Q: The target is small ribosomal subunit protein uS10 from Alphaproteobacteria, and the site features a phenylalanine on a loop beside several strands.

The target sequence is: MSGSQKITMYLRSYDSASLARAVSSIVETASRSGAKVSGPIPFPKRVRKFTVLRSPFANKEARDQFEIDSYCRLVILEIPEQFSSTVIEALKLLDLGSNVDVQIKAG

The starting minibinder, 65 residues long, is: PSEVIIEFAEALESIPDPKELLLILEVIDENFDIVADFLDIEDEEEIEELRRVVRRMLERAKARQ

Backbone model:
């Protein structure tokens, strides 16, 4: 097939600042390896809202609504095929922080 | 389409490089289950709508090559 390998990275975090730093680290590492970077694609923020009944009487007018926001990014790397396994290993070893979840898929 | 699908499509359409957009759309189509999970879409009707939107965008991007 072609002489380049596609590597897809799916990143999630509840902290937008930590996600941004993780993405920057990945882009920098990939650029040093000579890979072409596509993205980062800013997925729409995942918003989970839920209502908590605070009173046992259930007659409170105030809406106790909580929101949990989750941030996602998609990054695609195109790297020469001879380096793809090395780059994947380097990316898996990156310390992106415990609050950032990374899924890497070759292909 | 739902609000999340519209926002996602708009983010994709903001990509100026048509070759980059094509690559991204191909990845999304090939990995649709992961992408739907990223968008927090669980309803089957909404998943099918997302698929239609992605496939339409992919067809347009291929035609522009």
């Amino acid at each position: 097939m072609s002489g380049s390998q596609k590597i897809t990275m799916y990143l999630r975090s509840y902290d937008s600042a930590s996600l941004a730093r993780a993405v920057s680290s990945i882009v920098e590492t990939a650029s040093r390896s000579g890979a072409k970077v596509s993205g980062p694609i800013p997925f729409p923020k995942r918003v989970r809202k839920f209502t908590v009944l605070r009173s046992p009487f259930a007659n409170k007018e105030a809406r106790d609504q909580f929101e949990i926001d989750s941030y996602c990014r998609l990054v695609i790397l195109e790297i020469p095929e001879q380096f793809s396994s090395t780059v994947i290993e380097a990316l898996k070893l990156l310390d992106l922080g415990s609050n950032v979840d990374v899924q890497i898929k070759a292909g | 389409p739902s609000e999340v699908i519209i926002e996602f499509a708009e983010a994709l359409e903001s990509i100026p490089d048509p070759k980059e957009l094509l690559l991204i759309l191909e990845v999304i189509d090939e990995n649709f289950d992961i992408v739907a999970d990223f968008l927090d879409i669980e309803d089957e009707e909404e998943i099918e709508e997302l698929r239609r939107v992605v496939r339409r965008m992919l067809e347009r991007a291929k035609a522009r090559q």

How do they fit together?

A: All structures and outcomes here are computed, with nothing measured in an experiment. That phenylalanine, target Phe43, touches binder Phe8, Val35, Phe38 and Leu39. The binder's first helix lies against target Pro44, its second crosses the strands around target Ile76, and its third reaches target Tyr10 and Arg12. Each round is compared with the parent sequence, meaning the best design so far.

Q: What happens with Leu23Tyr and Ile24Trp, both in the second helix?

A: The pair brings a large predicted loss and is dropped. In the parent sequence, Leu23 rests on target Ile76 and Glu78, and Ile24 on target Ile41 and Ile76. Afterward the binder cannot be placed reliably. The rings may be too bulky for this surface, but neither can be blamed individually.

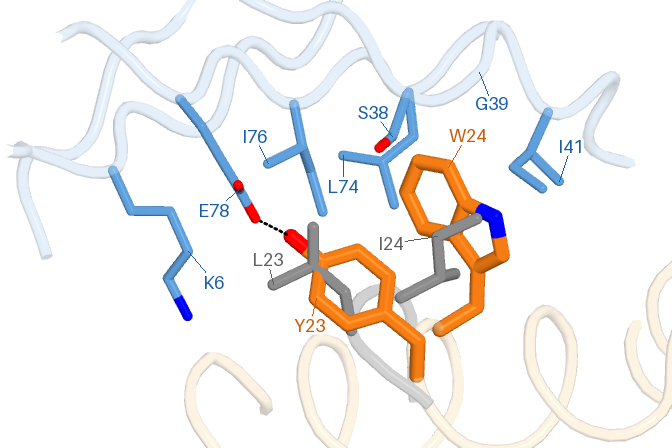
Leu23Tyr and Ile24Trp near target Ile41, Ile76 and Glu78, with old side chains in gray, new ones in orange and target residues in blue. In every panel, a dashed line is a polar contact in that particular model; some don't hold up in repeat predictions, and the text doesn't count them.

Q: And Ala11Asn, in the first helix?

A: This variant is expected to be a stronger binder. Ala11 only grazes target Pro42, whereas asparagine hydrogen-bonds to that residue's backbone. Proline offers a carbonyl oxygen that an amide can donate to, which plausibly explains the gain. Asn11 joins the parent sequence.

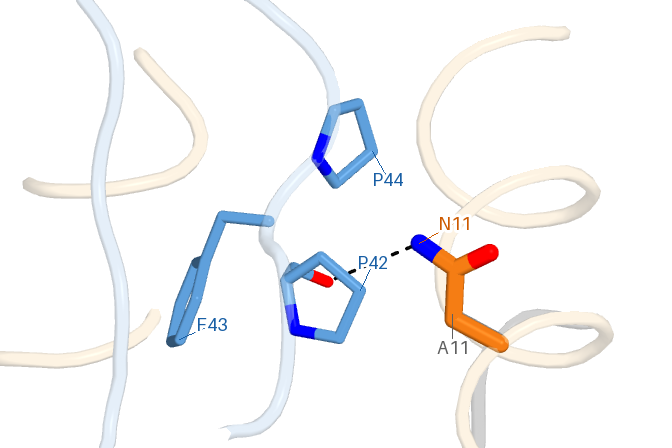
Ala11Asn beside target Pro42, Phe43 and Pro44.

Q: How do Ile15Ala, in a loop, and Val27Pro, in the second helix, fare together?

A: They are disfavored by the calculation. Alanine gives up Ile15's contact with target Ile41. The binder shifts, and position 27 moves from target Lys6, Thr8 and Ile76 to Ser38 and Ile41. New contacts form, but binder Glu7 leaves target Pro44 and binder Leu23 leaves target Ile76. Proline may distort the helix, though its effect is not isolated.

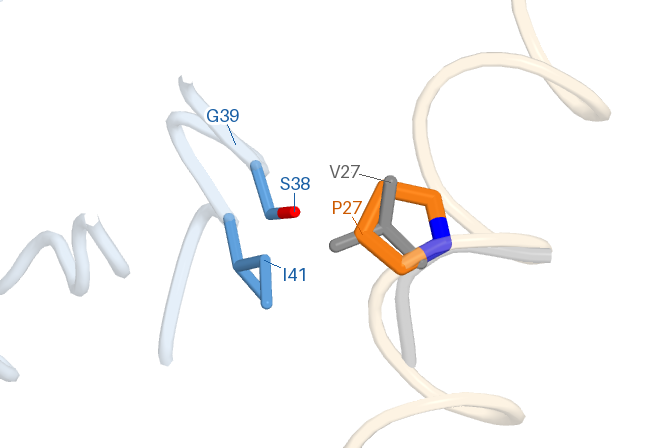
Val27Pro near target Ser38, Gly39 and Ile41, with the old binder superimposed on the new pose.

Q: What about Glu20Val, in the second helix?

A: That is a predicted loss, so glutamate stays. Glu20 lies against target Ser38 and hydrogen-bonds to the backbone of target Gly39. Valine merely brushes Ser38, and its side chain cannot make that bond, suggesting that reach and polarity are useful here.

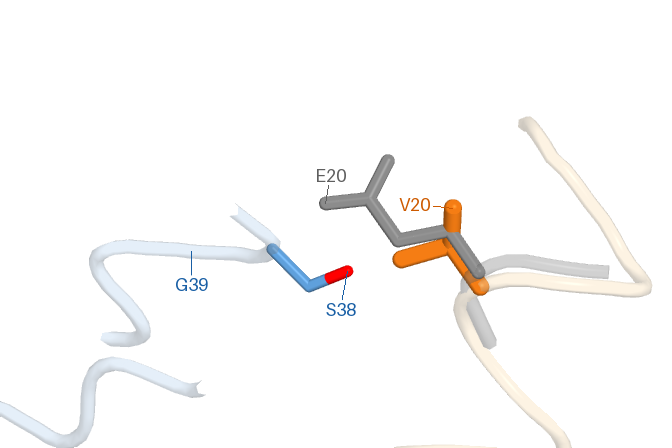
Glu20Val next to target Ser38 and Gly39.

Q: What does Phe8Tyr do in the first helix?

A: It is strongly disfavored. Tyrosine keeps the ring's contacts with target Phe43 and Pro44 and adds a hydrogen bond to the backbone of target Pro42. However, the binder shifts, and its Asn11 and Glu20 lose their bonds to the target backbone. Accommodating the hydroxyl seems to cost more than the new bond returns.

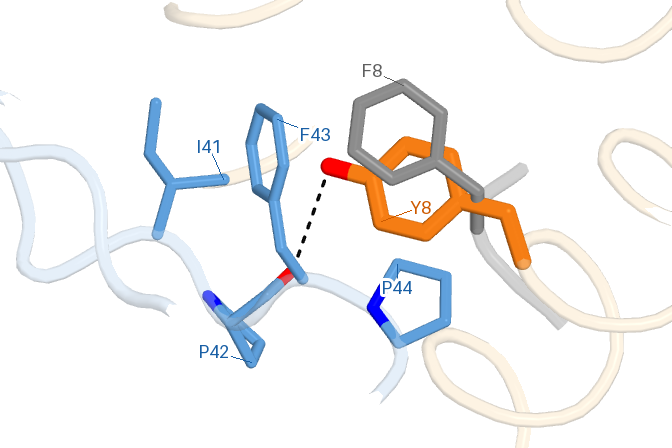
Phe8Tyr against target Ile41, Pro42, Phe43 and Pro44.

Q: How does Ile28Glu, in the second helix, compare?

A: It is expected to be a weaker binder. Ile28 scarcely reaches target Leu74, while glutamate settles against it, and binder Ile34 gains contact with target Lys105. These contacts don't explain the loss, although a charge beside a nonpolar leucine could be costly.

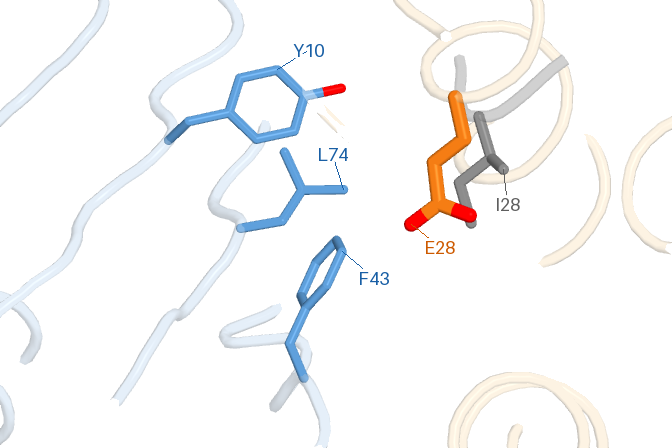
Ile28Glu with target Tyr10, Phe43 and Leu74.

Q: Suppose Phe8Tyr is combined with Leu23Ile?

A: The predicted loss is large. Tyr8 again bonds to target Pro42, the binder shifts, and its Asn11 and Glu20 lose their hydrogen bonds. Ile23 has no lasting contact where leucine meets target Ile76 and Glu78. Since Phe8Tyr alone causes a similar shift and loss, it may be enough to account for this round.

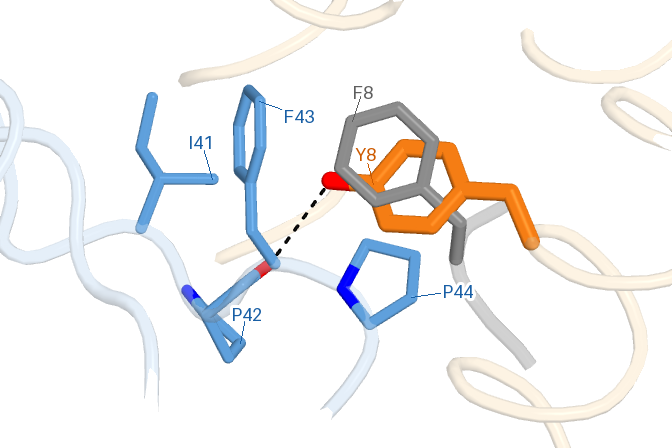
Phe8Tyr alongside the target stretch from Ile41 to Pro44.

Q: What comes of Ile34Asp, in the third helix?

A: The calculation disfavors it. Isoleucine's contact with target Tyr10 is exchanged for a salt bridge to target Lys105. Binder Asn31 loses its hydrogen bond to that lysine, and binder Leu23 and Val27 lose touch with target Ile76 and Lys6, respectively. The charge pair apparently cannot make up for what is surrendered.

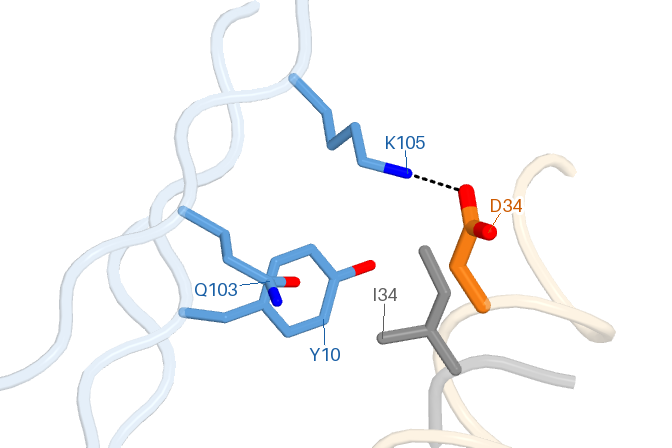
Ile34Asp among target Tyr10, Gln103 and Lys105.

Q: And Asn31Phe, in the loop after the second helix?

A: Predicted binding is about the same, and the parent sequence keeps asparagine. Phenylalanine still touches target Lys105 but lacks the hydrogen bond to it. Binder Ile34 picks up contact with that lysine, while binder Asp37 loses its salt bridge to target Arg12. These changes may offset each other.

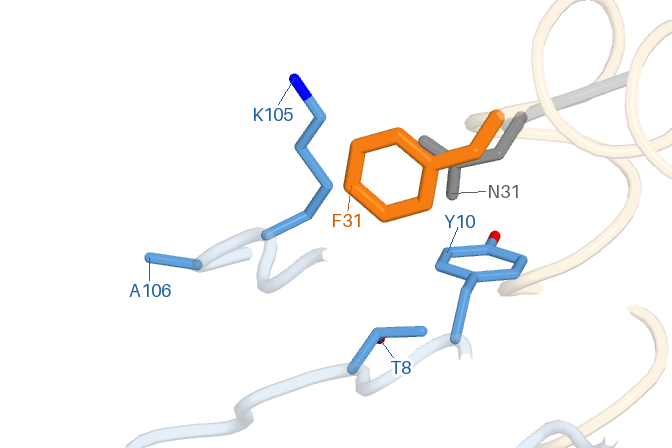
Asn31Phe near target Thr8, Tyr10 and Lys105.

Q: What is the result of Glu20Phe with Ile34Pro?

A: This design is expected to be a much weaker binder. No dependable pose emerges to compare with the parent sequence, where Glu20 engages target Ser38 and Gly39 and Ile34 meets target Tyr10. Losing glutamate's hydrogen bond, putting proline in the third helix, or both could be responsible.

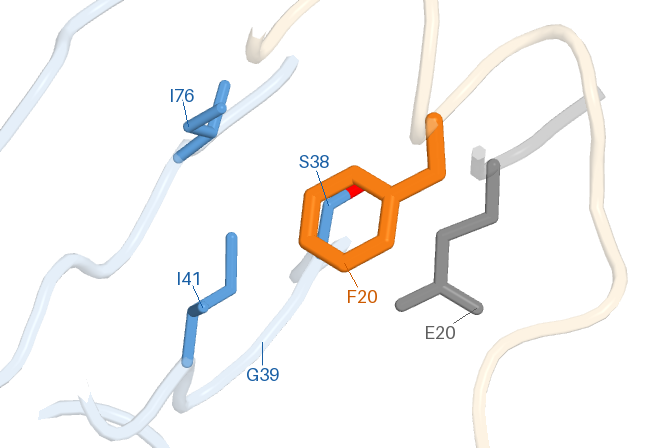
Glu20Phe with target Ser38, Gly39, Ile41 and Ile76.

Q: How about Leu39Met and Asp40Gln, where the third helix runs into a loop?

A: Together they give a predicted loss. Methionine retains leucine's contact with target Phe43 but not Pro44. Gln40 still touches target Arg46, bonds to it through its own backbone, and bonds to target Ser70. However, Asp40's salt bridges to target Arg46 and Arg48 disappear, as does binder Asp37's to target Arg12. Either packing or charge could explain the outcome.

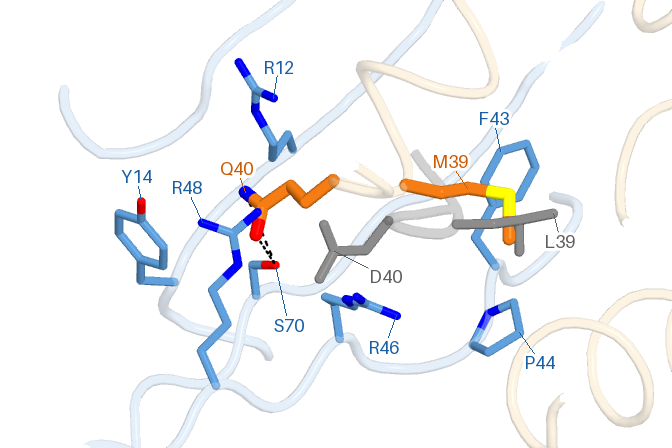
Leu39Met and Asp40Gln beside target Phe43, Pro44, Arg46, Arg48 and Ser70.

Q: What does Phe8His give?

A: A large predicted loss. Histidine touches target Phe43 and Pro44 just as phenylalanine does, so the contacts offer no explanation. Taken with tyrosine, it suggests that this position prefers a wholly nonpolar ring.

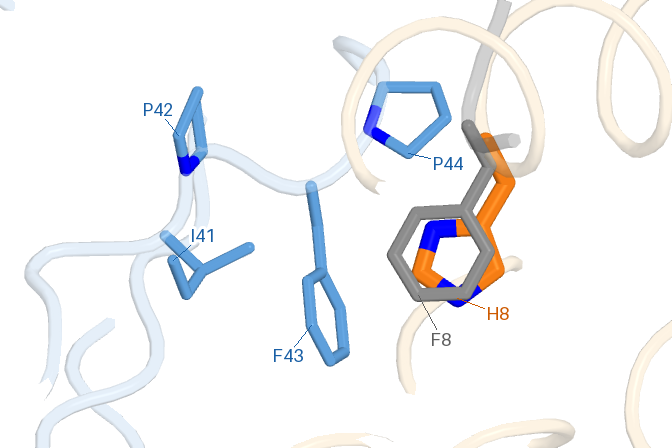
Phe8His facing target Pro42, Phe43 and Pro44.

Q: And Val35Thr, in the third helix?

A: This substitution is favored by the calculation and enters the parent sequence. Threonine preserves valine's contact with target Phe43 and adds a hydrogen bond to target Tyr10. Binder Ile28 gains contact with target Leu74, and binder Phe38 with target Leu11 and Gln103, though binder Asn31 no longer rests against target Lys105. Threonine's valine-like shape probably lets it add a hydroxyl without spoiling the fit.

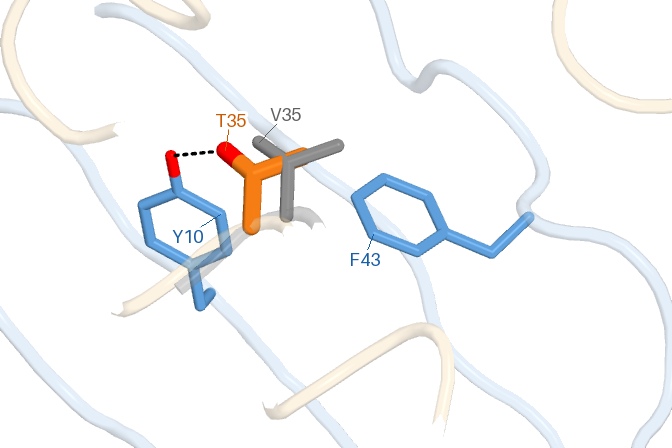
Val35Thr with target Tyr10 and Phe43.

Q: What happens with Met57Leu, in the fourth helix?

A: The prediction is essentially unchanged, and methionine stays. Neither side chain holds a contact with the target, which probably explains why this conservative exchange matters little.

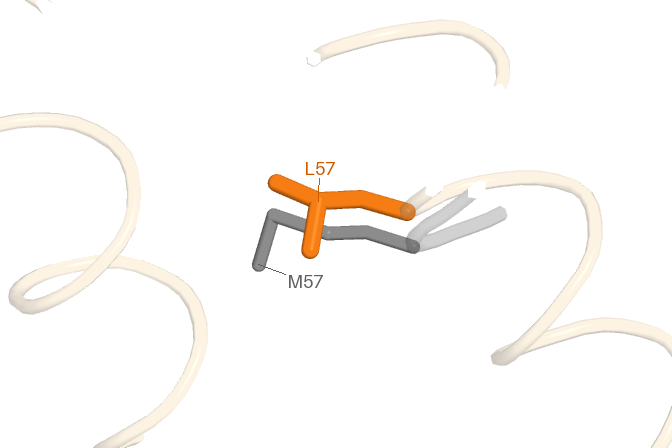
Met57Leu, with no target residue near enough to show.

Q: How does Asp29Gly, in the second helix, turn out?

A: It comes out about level in the calculation and is not carried forward. Neither residue steadily touches the target. Glycine can destabilize a helix, but no clear penalty appears here.

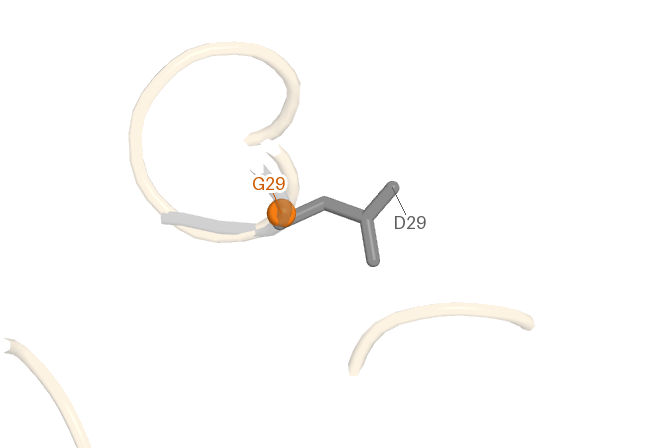
Asp29Gly, with no target residue within drawing range.

Q: What about Leu39Asp, in the third helix?

A: Much weaker binding is expected. Leu39 lies on target Phe43 and Pro44, with a backbone hydrogen bond to target Arg46, whereas aspartate only touches Arg46. Binder Asp37, Phe38 and Asp40 also lose contacts with target Arg12, Phe43 and Arg46, respectively. A carboxylate likely suits this nonpolar patch poorly and unsettles its neighbors.

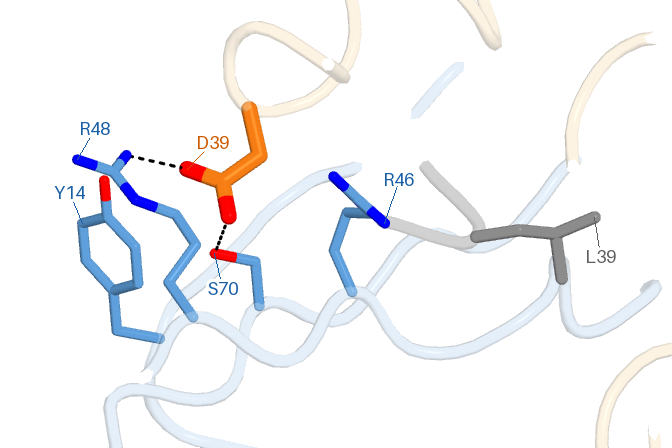
Leu39Asp near target Tyr14, Arg46, Arg48 and Ser70, with the old binder overlaid on the new pose.

Q: And Phe38Met in the third helix, with Asp40Gly in the following loop?

A: The pair yields a predicted gain, and both are kept. Methionine retains phenylalanine's contacts with target Tyr10, Arg12, Phe43 and Cys72, but not Leu11 or Gln103. Asp40, which in this parent sequence leans on target Arg46 without a salt bridge, becomes a glycine that hardly reaches it. The contacts don't explain the gain. Flexibility at either position might ease the fit, but neither substitution can take the credit alone.

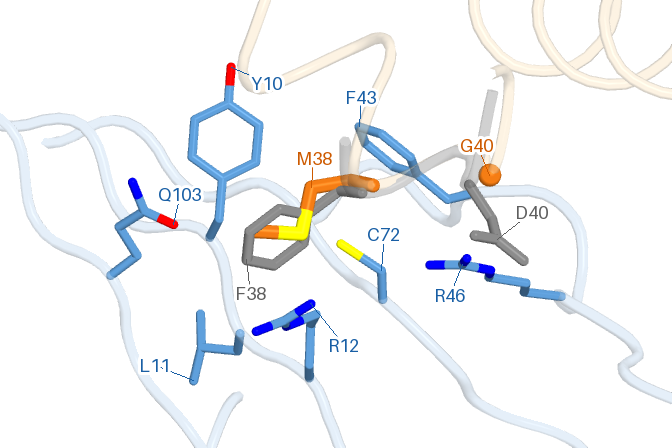
Phe38Met and Asp40Gly among target Tyr10, Arg12, Phe43, Arg46 and Cys72.

Q: Which design is best overall?

A: The one carrying Ala11Asn, Val35Thr, Phe38Met and Asp40Gly. It is expected to be a much stronger binder than the starting design, and its interface is modelled with confidence.

Its sequence is: PSEVIIEFAENLESIPDPKELLLILEVIDENFDITADMLGIEDEEEIEELRRVVRRMLERAKARQ

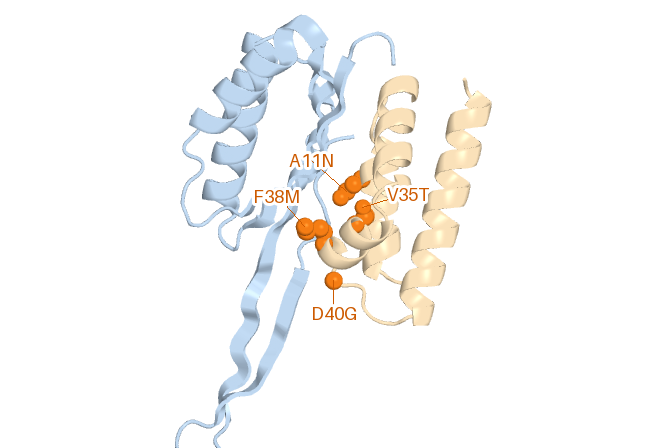
The whole final complex, with the target pale blue, the binder pale orange and side chains that differ from the start as orange spheres.

Q: So what does this target want from a binder?

A: The predictions favor nonpolar side chains against target Phe43 and Pro44, especially binder Phe8 and Leu39, along with binder Ile34 against target Tyr10. Binder Leu23, Ile24 and Val27 cover the strands, although substitutions there come only in pairs, leaving individual needs uncertain.

They also favor polar groups that hydrogen-bond without displacing the binder: Asn11 and Glu20 to the backbone of target Pro42 and Gly39, respectively, and Thr35 to target Tyr10. Binder Met38 and Gly40 are favored as a pair, while positions 29, 31 and 57 tolerate the substitutions tried.

On the binder, the predictions argue against more polar rings at position 8 and negative charge at 28, 34 or 39. Pairs that introduce a helical proline, or bulky aromatics at 23 and 24, are disfavored too. A new hydrogen bond or salt bridge is best judged alongside the contacts it displaces.